# Reading a nanobody interface on a nucleotidyltransferase domain

The target is a nucleotidyltransferase domain-containing protein from Bacillales, and the sequence shown may be one domain of it. The binder is a nanobody (VHH). Every structure and every binding outcome below was computed, and none was measured at the bench, so whether any design really binds is unknown.

Target sequence: MQLDEKIKNQIIKIAQNYEGVEKVILFGSRARGDALERSDIDLAIEAEKIVESDWLDLYFQLQEELDTLLSIDVVWLTEASDELKTNIKREGCVLYDNAKTETKHEQS

Starting nanobody sequence: EVQLVESGGGLVQAGESLRLSCAASGSSFIDYVPGWYRQPPGKQREGVAAITRRDQPLYAESVKGRFAISKANAKNTVYLQMNSLRPEDTAVYYCKVKIGGVWYWGQGTQVTVSS

Co-folded model of the target and the binder:
């Protein structure tokens, strides 16, 4: 996985604020390990139960609040093509998993 | 300087349609992520629609099936087609675009839907 640890931590911090986000998955060249310095950051969001207003807020936060000028691709996993879903499942690196992180930080 | 020019708002009756436009003027180059927000009276601003860099349109559940976002690359313009409008769609609508790593907002355009 070729992602700046600072950027990874920013992604996790954003995702933690959204109850409906189940996973954030890095895919593409940075997940495969063949990224160039200027390669896009490709993120797939698994969020079957996300409320509508939170989904767009999450999308815009991921676009705005990461400390990078790199282009950021955000894909809603449920609406991805079957081919893309298969590639993400095979090559993706899970950056955030609500089941693990919520246990540590997201108590009622 | 880049300036976003919004148009297409107005007063309509429930069930009617409006089409909003948001055009970037000044510089003509865009590496952009276009989207629409709205702020209903007395409520917080909420997201309405976006287009991803993979050309995937994304919608708030409350507007899915009624609104359609699109873009025209040669004009640096994003559109929001709003069909089957309801009184609860009444809001100031804002376009938001990322150009060259920087976010820009439109000035907002009022949409009012009377019953």
């Amino acid at each position: 996985m070729q992602l700046d640890e600072k950027i990874k931590n920013q992604i996790i911090k954003i995702a933690q604020n959204y109850e409906g986000v189940e996973k954030v998955i890095l895919f593409g060249s940075r997940a495969r390990g063949d990224a160039l310095e200027r390669s896009d950051i490709d993120l797939a969001i698994e969020a079957e139960k996300i409320v509508e207003s939170d989904w767009l807020d999450l999308y815009f936060q991921l676009q705005e609040e990461l400390d990078t000028l790199l282009s950021i691709d955000v894909v809603w996993l449920t609406e991805a093509s079957d081919e893309l879903k298969t590639n993400i499942k095979r090559e993706g690196c899970v950056l955030y998993d609500n089941a693990k992180t919520e246990t540590k930080h997201e108590q009622s | 300087e880049v300036q976003l020019v919004e148009s297409g708002g107005g007063l309509v009756q429930a069930g009617e349609s409006l089409r909003l436009s948001c055009a970037a003027s000044g510089s003509s180059f865009i590496d952009y992520v276009p989207g629409w927000y709205r702020q209903p009276p007395g409520k917080q601003r909420e997201g309405v629609a976006a287009i991803t860099r993979r050309d995937q349109p994304l919608y708030a559940e409350s507007v899915k099936g009624r609104f359609a976002i699109s873009k025209a690359n040669a004009k640096n313009t994003v559109y929001l087609q709003m069909n089957s409008l309801r009184p609860e769609d009444t809001a100031v609508y804002y376009c938001k675009v990322k150009i060259g790593g920087v976010w820009y907002w439109g000035q907002g355009t009022q949409v009012t839907v009377s019953s």

Numbering is sequential along each chain, not a standard antibody scheme.

The target site mixes greasy, aromatic and acidic chemistry. One helix offers W55, L56, Y59, F60, Q63 and E64, and a nearby loop and strand offer S71 and D73. In the starting model, the binder's L58 packs on W55, L56, Y59 and W76, its R53 pairs with D40, its K96 pairs with E64, and its W103 covers F60, Q63 and E64.

Each design below adds two swaps to the parent, the best design so far. Because swaps travel in pairs, a result belongs to the pair unless another design separates them.

## 1. I30->R + V102->I

Problem: A charged side chain at an interface wants an opposite charge or water, while a greasy one wants cover. What happens when I30 in CDR1 gains a positive charge and V102 in CDR3 grows by one carbon, as I30->R + V102->I?

Solution: This design is predicted to weaken binding, so the parent stays. Neither position holds a steady contact with the target before or after. The losses lie elsewhere: T52 stops packing on the target's Y59, and R53 loses its salt bridge with D40. The new arginine finds no acidic partner, but the contacts don't show how it would cause those losses.

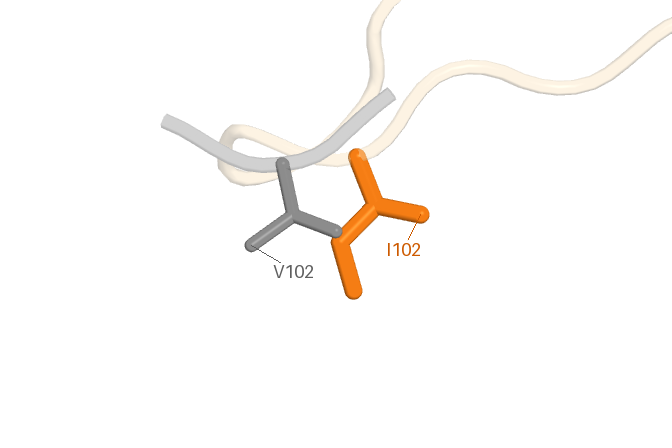
Close-up of V102->I, with the old side chain gray and the new one orange; no target residue, which would be blue, is close enough to be drawn. Only one of the repeated predictions is pictured each time, with dashes for its possible hydrogen bonds; only those that persist from model to model count as bonds in the text.

## 2. D31->P + G101->S

Problem: Loops depend on their backbone shape. Proline restricts it, and glycine allows more freedom than any other residue. Can CDR1 take D31->P while CDR3 takes G101->S?

Solution: Predicted binding is strongly reduced, and the parent is kept. In the parent, D31 has no steady target contact and G101 only grazes L69. The model doesn't settle on a reliable pose for the new design, so its contacts can't be read. The old contacts are too thin to explain so large a drop.

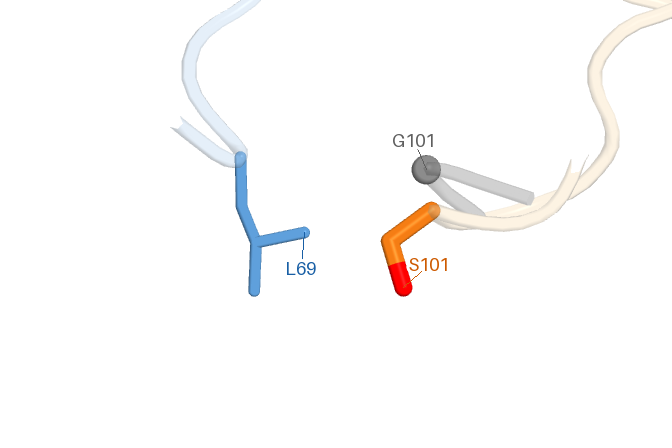
Close-up of G101->S, laid onto the earlier design's pose, with target residue L69.

## 3. V102->I + W103->L

Problem: A flat aromatic ring can cover a broad patch, while leucine is greasy but smaller. How much does the ring late in CDR3 matter when the design carries V102->I + W103->L?

Solution: Predicted binding is essentially unchanged, and the parent stays. W103 packs on F60, Q63 and E64, whereas L103 packs on E64 alone. Position 102 has no steady contact either way. R54 gains packing on D73, which may offset some of the lost ring contact.

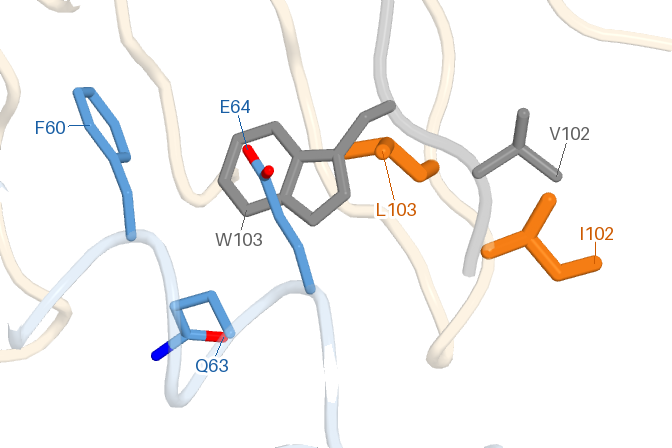
Close-up of W103->L and V102->I, with target residues F60, Q63 and E64.

## 4. Q56->K + W103->N

Problem: Acidic residues on a target can attract lysine, and aromatic ones favor greasy or flat partners. How does this mixed surface receive Q56->K in CDR2 together with W103->N in CDR3?

Solution: The pair is predicted to weaken binding, so the parent remains. Q56 merely skims V75, W76, E79 and A80, while W103 packs on F60, Q63 and E64. No trustworthy pose emerges for the variant. Asparagine is probably too small and polar to replace tryptophan's cover, though the lysine may also contribute.

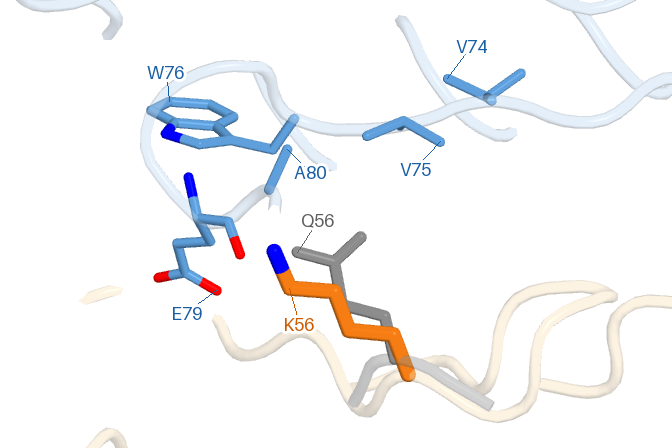
Close-up of Q56->K, laid onto the earlier design's pose, with target residues V74, V75, W76, E79 and A80.

## 5. P34->L + L58->I

Problem: Greasy side chains differ in shape and reach. Proline is compact, leucine extends further, and isoleucine has leucine's atoms branched differently. What do P34->L in CDR1 and L58->I in CDR2 do together?

Solution: Predicted binding is improved by a wide margin, and this design becomes the parent. P34 has no steady target contact, but L34 packs on Y59, F60, Q63 and E64. I58 keeps W55, L56 and Y59 and gives up W76. The extra greasy cover at 34 is a likely reason, although the pair was tested as one.

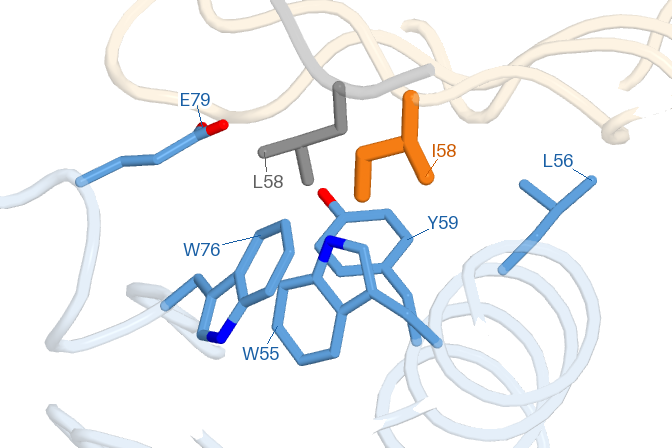
Close-up of L58->I, with target residues W55, L56, Y59, W76 and E79.

## 6. L34->W + I51->L

Problem: Aromatic rings often stack well on other rings, but they need room. Does the space at position 34 suit tryptophan, with I51->L reshaping the greasy side chain at the start of CDR2?

Solution: With L34->W + I51->L, predicted binding is reduced, and the parent stays. L34's contacts with Y59, F60, Q63 and E64 all vanish, while position 51 only brushes Y59 before and after. V33 gains packing on Y59 and Q63, and K98's side chain bonds to the backbone of Q63, but Y32 loses its H-bond to the target's Y59. Tryptophan is probably too bulky here.

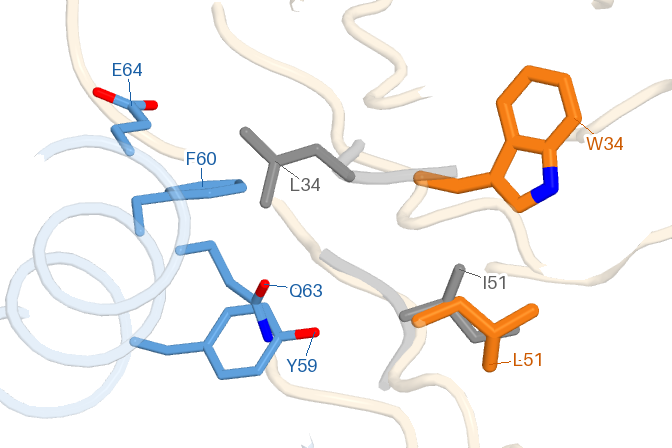
Close-up of L34->W and I51->L, with target residues Y59, F60, Q63 and E64.

## 7. Y32->D + R53->L

Problem: This edge of the target has both polar and acidic groups. What follows when CDR1 trades a ring for a negative charge and CDR2 trades a positive charge for a greasy side chain, as Y32->D + R53->L?

Solution: The design is predicted to strengthen binding and becomes the new parent. Y32 H-bonds to Y59 and packs on Q63; D32 H-bonds to S71 instead. L53 loses arginine's salt bridge with D40 but keeps packing on D73. The side chains of K98 and W103 gain H-bonds to the backbones of L70 and Q63. These new polar contacts may outweigh the lost salt bridge.

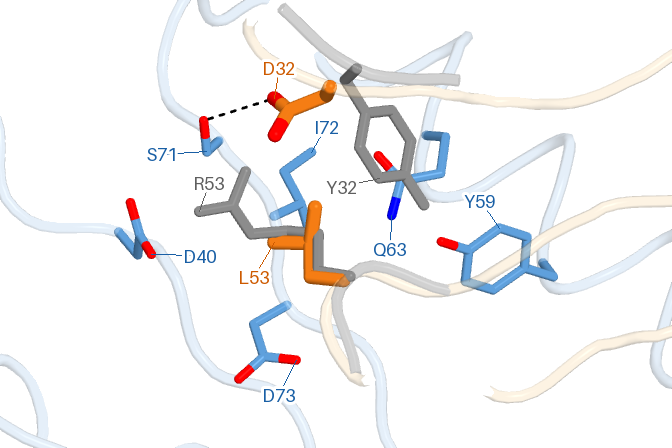
Close-up of R53->L and Y32->D, with target residues D40, Y59, Q63, S71, I72 and D73.

## 8. S28->T + G100->R

Problem: Some loop positions face the target and others face water. Which kind are 28 in CDR1 and 100 in CDR3, when S28->T adds a little bulk and G100->R adds a long positive charge?

Solution: Predicted binding is about the same, and the parent is kept. Neither position has a steady target contact before or after. That fits residues lying outside the main contact area, where added size or charge matters little.

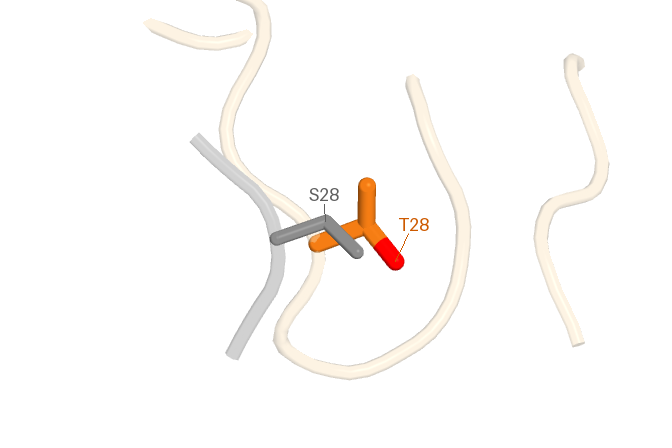
Close-up of S28->T, with no target residue close enough to be drawn.

## 9. I58->T + Y59->I

Problem: The end of CDR2 meets a greasy, aromatic part of the target's helix. What if a polar group enters through I58->T while the binder's own Y59 loses its ring through Y59->I?

Solution: Binding is predicted to weaken sharply, so the parent stays. I58 packs on the target's W55, L56 and Y59, while the binder's Y59 just touches E52 and L56. The new design has no dependable pose. Threonine is more polar than isoleucine and likely makes a poorer greasy cover, though the second swap can't be excluded.

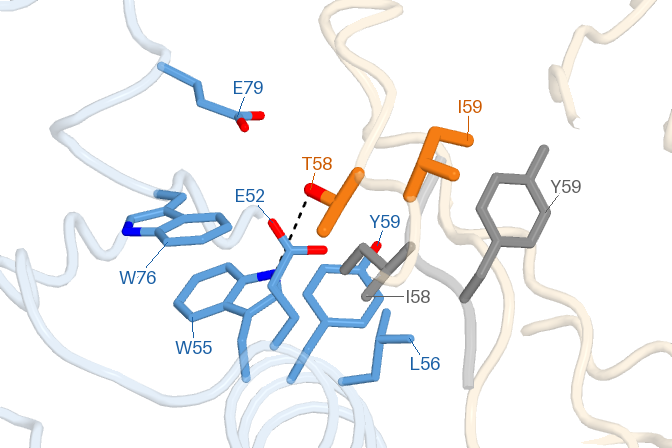
Close-up of I58->T and Y59->I, with target residues E52, W55, L56, Y59, W76 and E79.

## 10. D32->N + I58->L

Problem: Asparagine nearly matches aspartate in size but has no charge, and leucine matches isoleucine in atoms but not in shape. Do such small differences matter in D32->N + I58->L?

Solution: Predicted binding is greatly reduced, and the parent holds. D32's H-bond to S71 disappears, leaving N32 just grazing Q63. L58 still packs on W55 and Y59 but not L56. The binder's E61 also sits close to the target's E52, an unfavorable meeting of like charges. Losing the charge at 32 may matter, but the pair leaves this open.

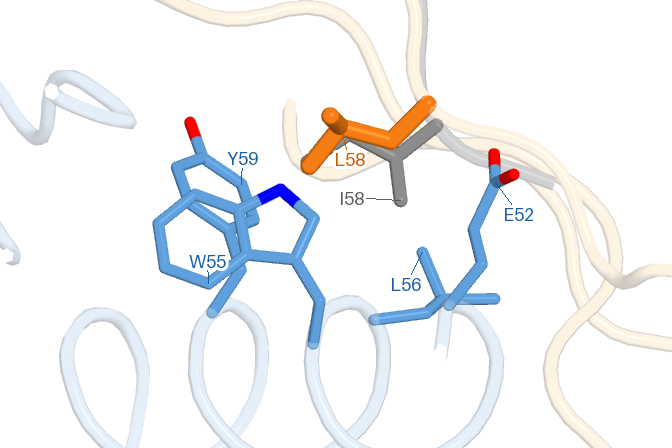
Close-up of I58->L, with target residues E52, W55, L56 and Y59.

## 11. D32->L + K98->L

Problem: Leucine can fill greasy space, but its side chain can't form H-bonds. What happens when it replaces a charged residue in both CDR1 and CDR3, through D32->L + K98->L?

Solution: The double swap is predicted to weaken binding severely, and the parent stays. D32 H-bonds to S71, and K98's side chain H-bonds to the backbone of L70. Leucine can make neither bond, which probably contributes to the drop. The variant's own pose is too uncertain to read.

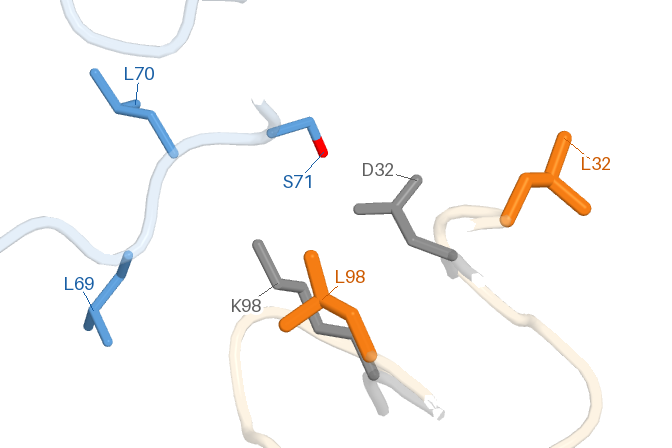
Close-up of K98->L and D32->L, laid onto the earlier design's pose, with target residues L69, L70 and S71.

## 12. L53->P + G101->A

Problem: Proline is greasy like leucine but shorter and more rigid, while alanine gives glycine a small side chain. Can the loops absorb L53->P in CDR2 and G101->A in CDR3?

Solution: Predicted binding falls steeply, and the parent is retained. L53 packs on D73, but P53 only skims Y59 and D73. A101 does gain packing on L69, where G101 barely reached. Against that, D32 loses its H-bond to S71 and K98 its bond to the backbone of L70. One small greasy contact apparently doesn't make up for these losses.

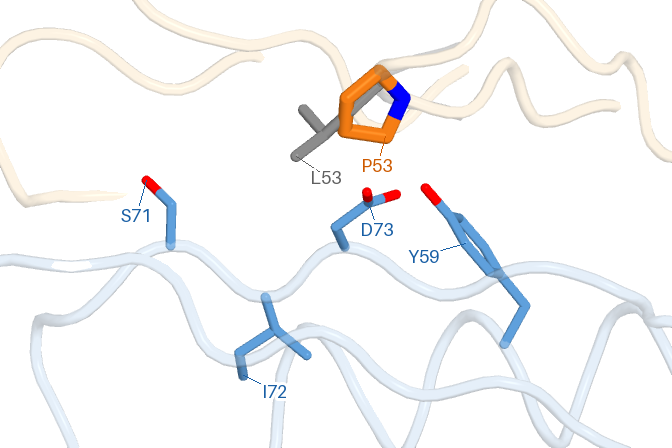
Close-up of L53->P, with target residues Y59, S71, I72 and D73.

## 13. D32->E + I58->S

Problem: Glutamate keeps aspartate's charge on a longer arm, while serine swaps isoleucine's greasy bulk for a small polar group. How does the site respond to D32->E + I58->S?

Solution: This design is predicted to bind far more weakly, so the parent stays. E32 keeps the H-bond to S71. S58 gains an H-bond to W55 but loses isoleucine's packing on W55, L56 and Y59, and K98 loses its bond to the backbone of L70. Missing greasy cover at 58 is the likelier reason, though E32 isn't cleared.

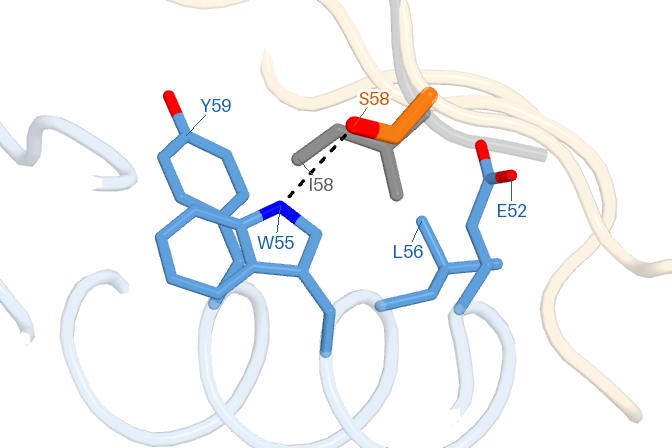
Close-up of I58->S, with target residues E52, W55, L56 and Y59.

## 14. D32->N + L34->V

Problem: CDR1 offers a charge at 32 and a greasy side chain at 34. Do both still work when D32->N removes the charge and L34->V shortens the greasy reach?

Solution: Predicted binding is much reduced, and the parent is unchanged. Neither N32 nor V34 holds a steady contact, so the H-bond to S71 and the packing on Y59, F60, Q63 and E64 are gone. V33 picks up Y59 and Q63, and K98's side chain bonds to the backbone of Q63 instead of L70. Valine is probably too short at 34.

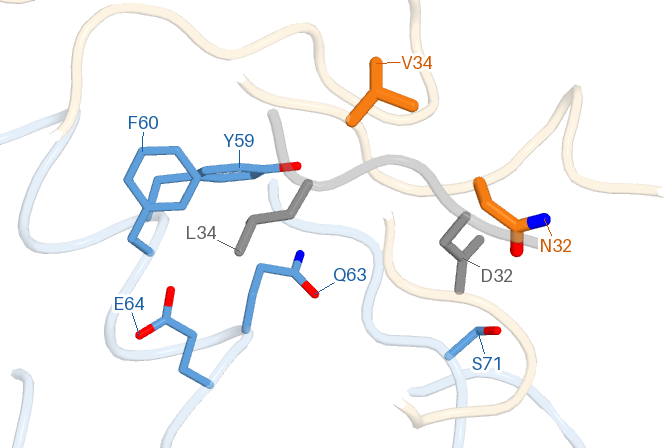
Close-up of L34->V and D32->N, with target residues Y59, F60, Q63, E64 and S71.

## 15. L34->A + Q56->I

Problem: Alanine is greasy but tiny, and isoleucine replaces glutamine's polar end with pure hydrocarbon. What do L34->A in CDR1 and Q56->I in CDR2 do to the fit?

Solution: The pair is predicted to weaken binding, and the parent stays. A34 loses all of leucine's packing on Y59, F60, Q63 and E64. Q56 only grazes E79, and I56 has no steady contact. V33 gains packing on Y59 and Q63, as does W103 on E64. Alanine is likely too small to fill leucine's place.

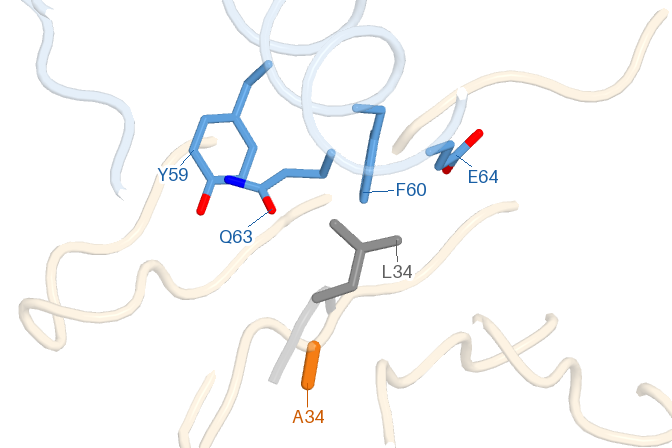
Close-up of L34->A, with target residues Y59, F60, Q63 and E64.

## 16. L53->W + Q56->H

Problem: Rings bring broad surfaces but demand space. Can CDR2 host two new ones at once, through L53->W + Q56->H?

Solution: Predicted binding drops heavily, and the parent remains. L53 packs on D73 and Q56 lightly touches E79. No firm pose is found for the new design, so what the rings do is unknown. Tryptophan's bulk at 53 is a plausible cause, but histidine came with it.

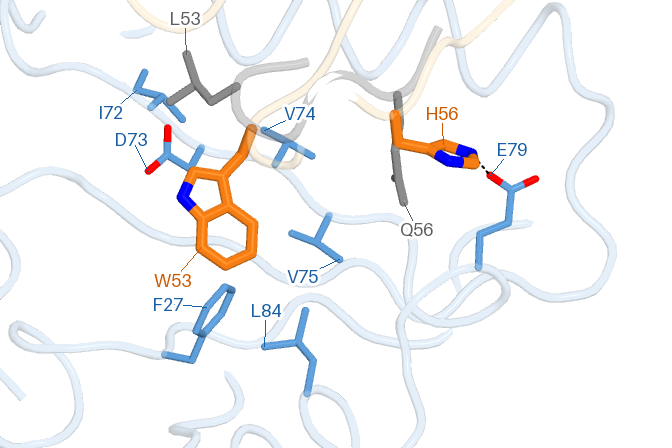
Close-up of L53->W and Q56->H, with target residues F27, I72, D73, V74, V75, E79 and L84.

## 17. L53->I + I58->R

Problem: Acidic E52 and E79 lie near the greasy patch that faces position 58. Does a long positive charge suit that neighborhood, in L53->I + I58->R?

Solution: The design is predicted to weaken binding by a large margin, so the parent is kept. L53 packs on D73, and I58 on W55, L56 and Y59. The variant yields no pose worth interpreting. Charged arginine is probably a poor substitute for greasy cover on this patch; the effect of I53 can't be separated.

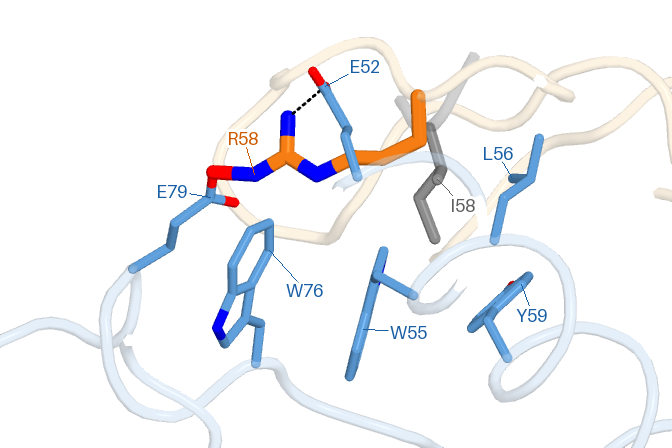
Close-up of I58->R, with target residues E52, W55, L56, Y59, W76 and E79.

## 18. Q56->V + V102->I

Problem: Positions 56 and 102 sit at the margins of the interface. Does greasier chemistry there change anything, with Q56->V in CDR2 and V102->I in CDR3?

Solution: Predicted binding is improved, and this design becomes the parent. Yet V56 grazes E79 just as Q56 did, and position 102 still has no steady contact. The contacts don't explain the gain, and no other design isolates either swap.

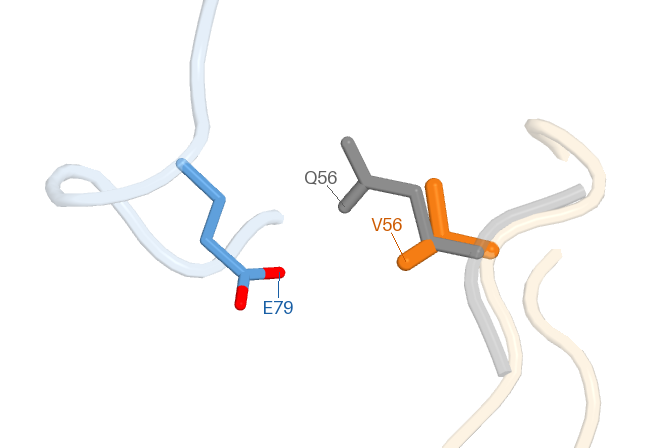
Close-up of Q56->V, with target residue E79.

## The best design overall

Design 18 finishes as the best. It carries Y32->D, P34->L, R53->L, Q56->V, L58->I and V102->I, and it is predicted to bind far more strongly than the start.

Final nanobody sequence: EVQLVESGGGLVQAGESLRLSCAASGSSFIDDVLGWYRQPPGKQREGVAAITLRDVPIYAESVKGRFAISKANAKNTVYLQMNSLRPEDTAVYYCKVKIGGIWYWGQGTQVTVSS

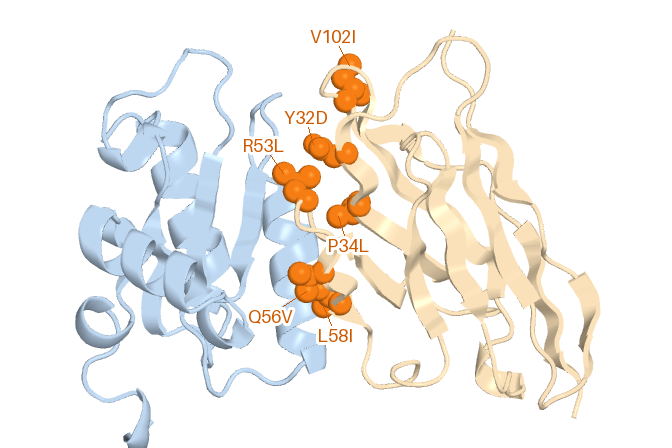
The whole final complex, with the target pale blue, the binder pale orange, and the side chains that differ from the start shown as orange spheres.

## What this target wants from a binder

The predictions favor greasy side chains of the right size against the target's helix. At position 34, leucine packs on Y59, F60, Q63 and E64; tryptophan, valine and alanine all lose that contact. At 58, isoleucine covers W55, L56 and Y59. Leucine also packs there in the starting design, but threonine, serine and arginine all appear in much weaker designs.

Polar and charged groups work best where they have partners. Aspartate at 32 H-bonds to S71, and designs with asparagine or leucine there do poorly. Glutamate keeps the bond, but its design also fails to improve. K98 bonds to the backbone of L70, while K96, K64 and R54 form salt bridges with E64, E52 and D73 in the final model.

At 53, leucine packs on D73, while designs with proline, tryptophan or isoleucine fare much worse. W103 contributes ring contact and an H-bond, though leucine is tolerated in the starting background.

The things to avoid are polar or charged replacements at 58, side chains too small or too bulky at 34, and the loss of H-bonding groups at 32 and 98. Nearly all of these lessons come from paired swaps, so they are leanings rather than rules.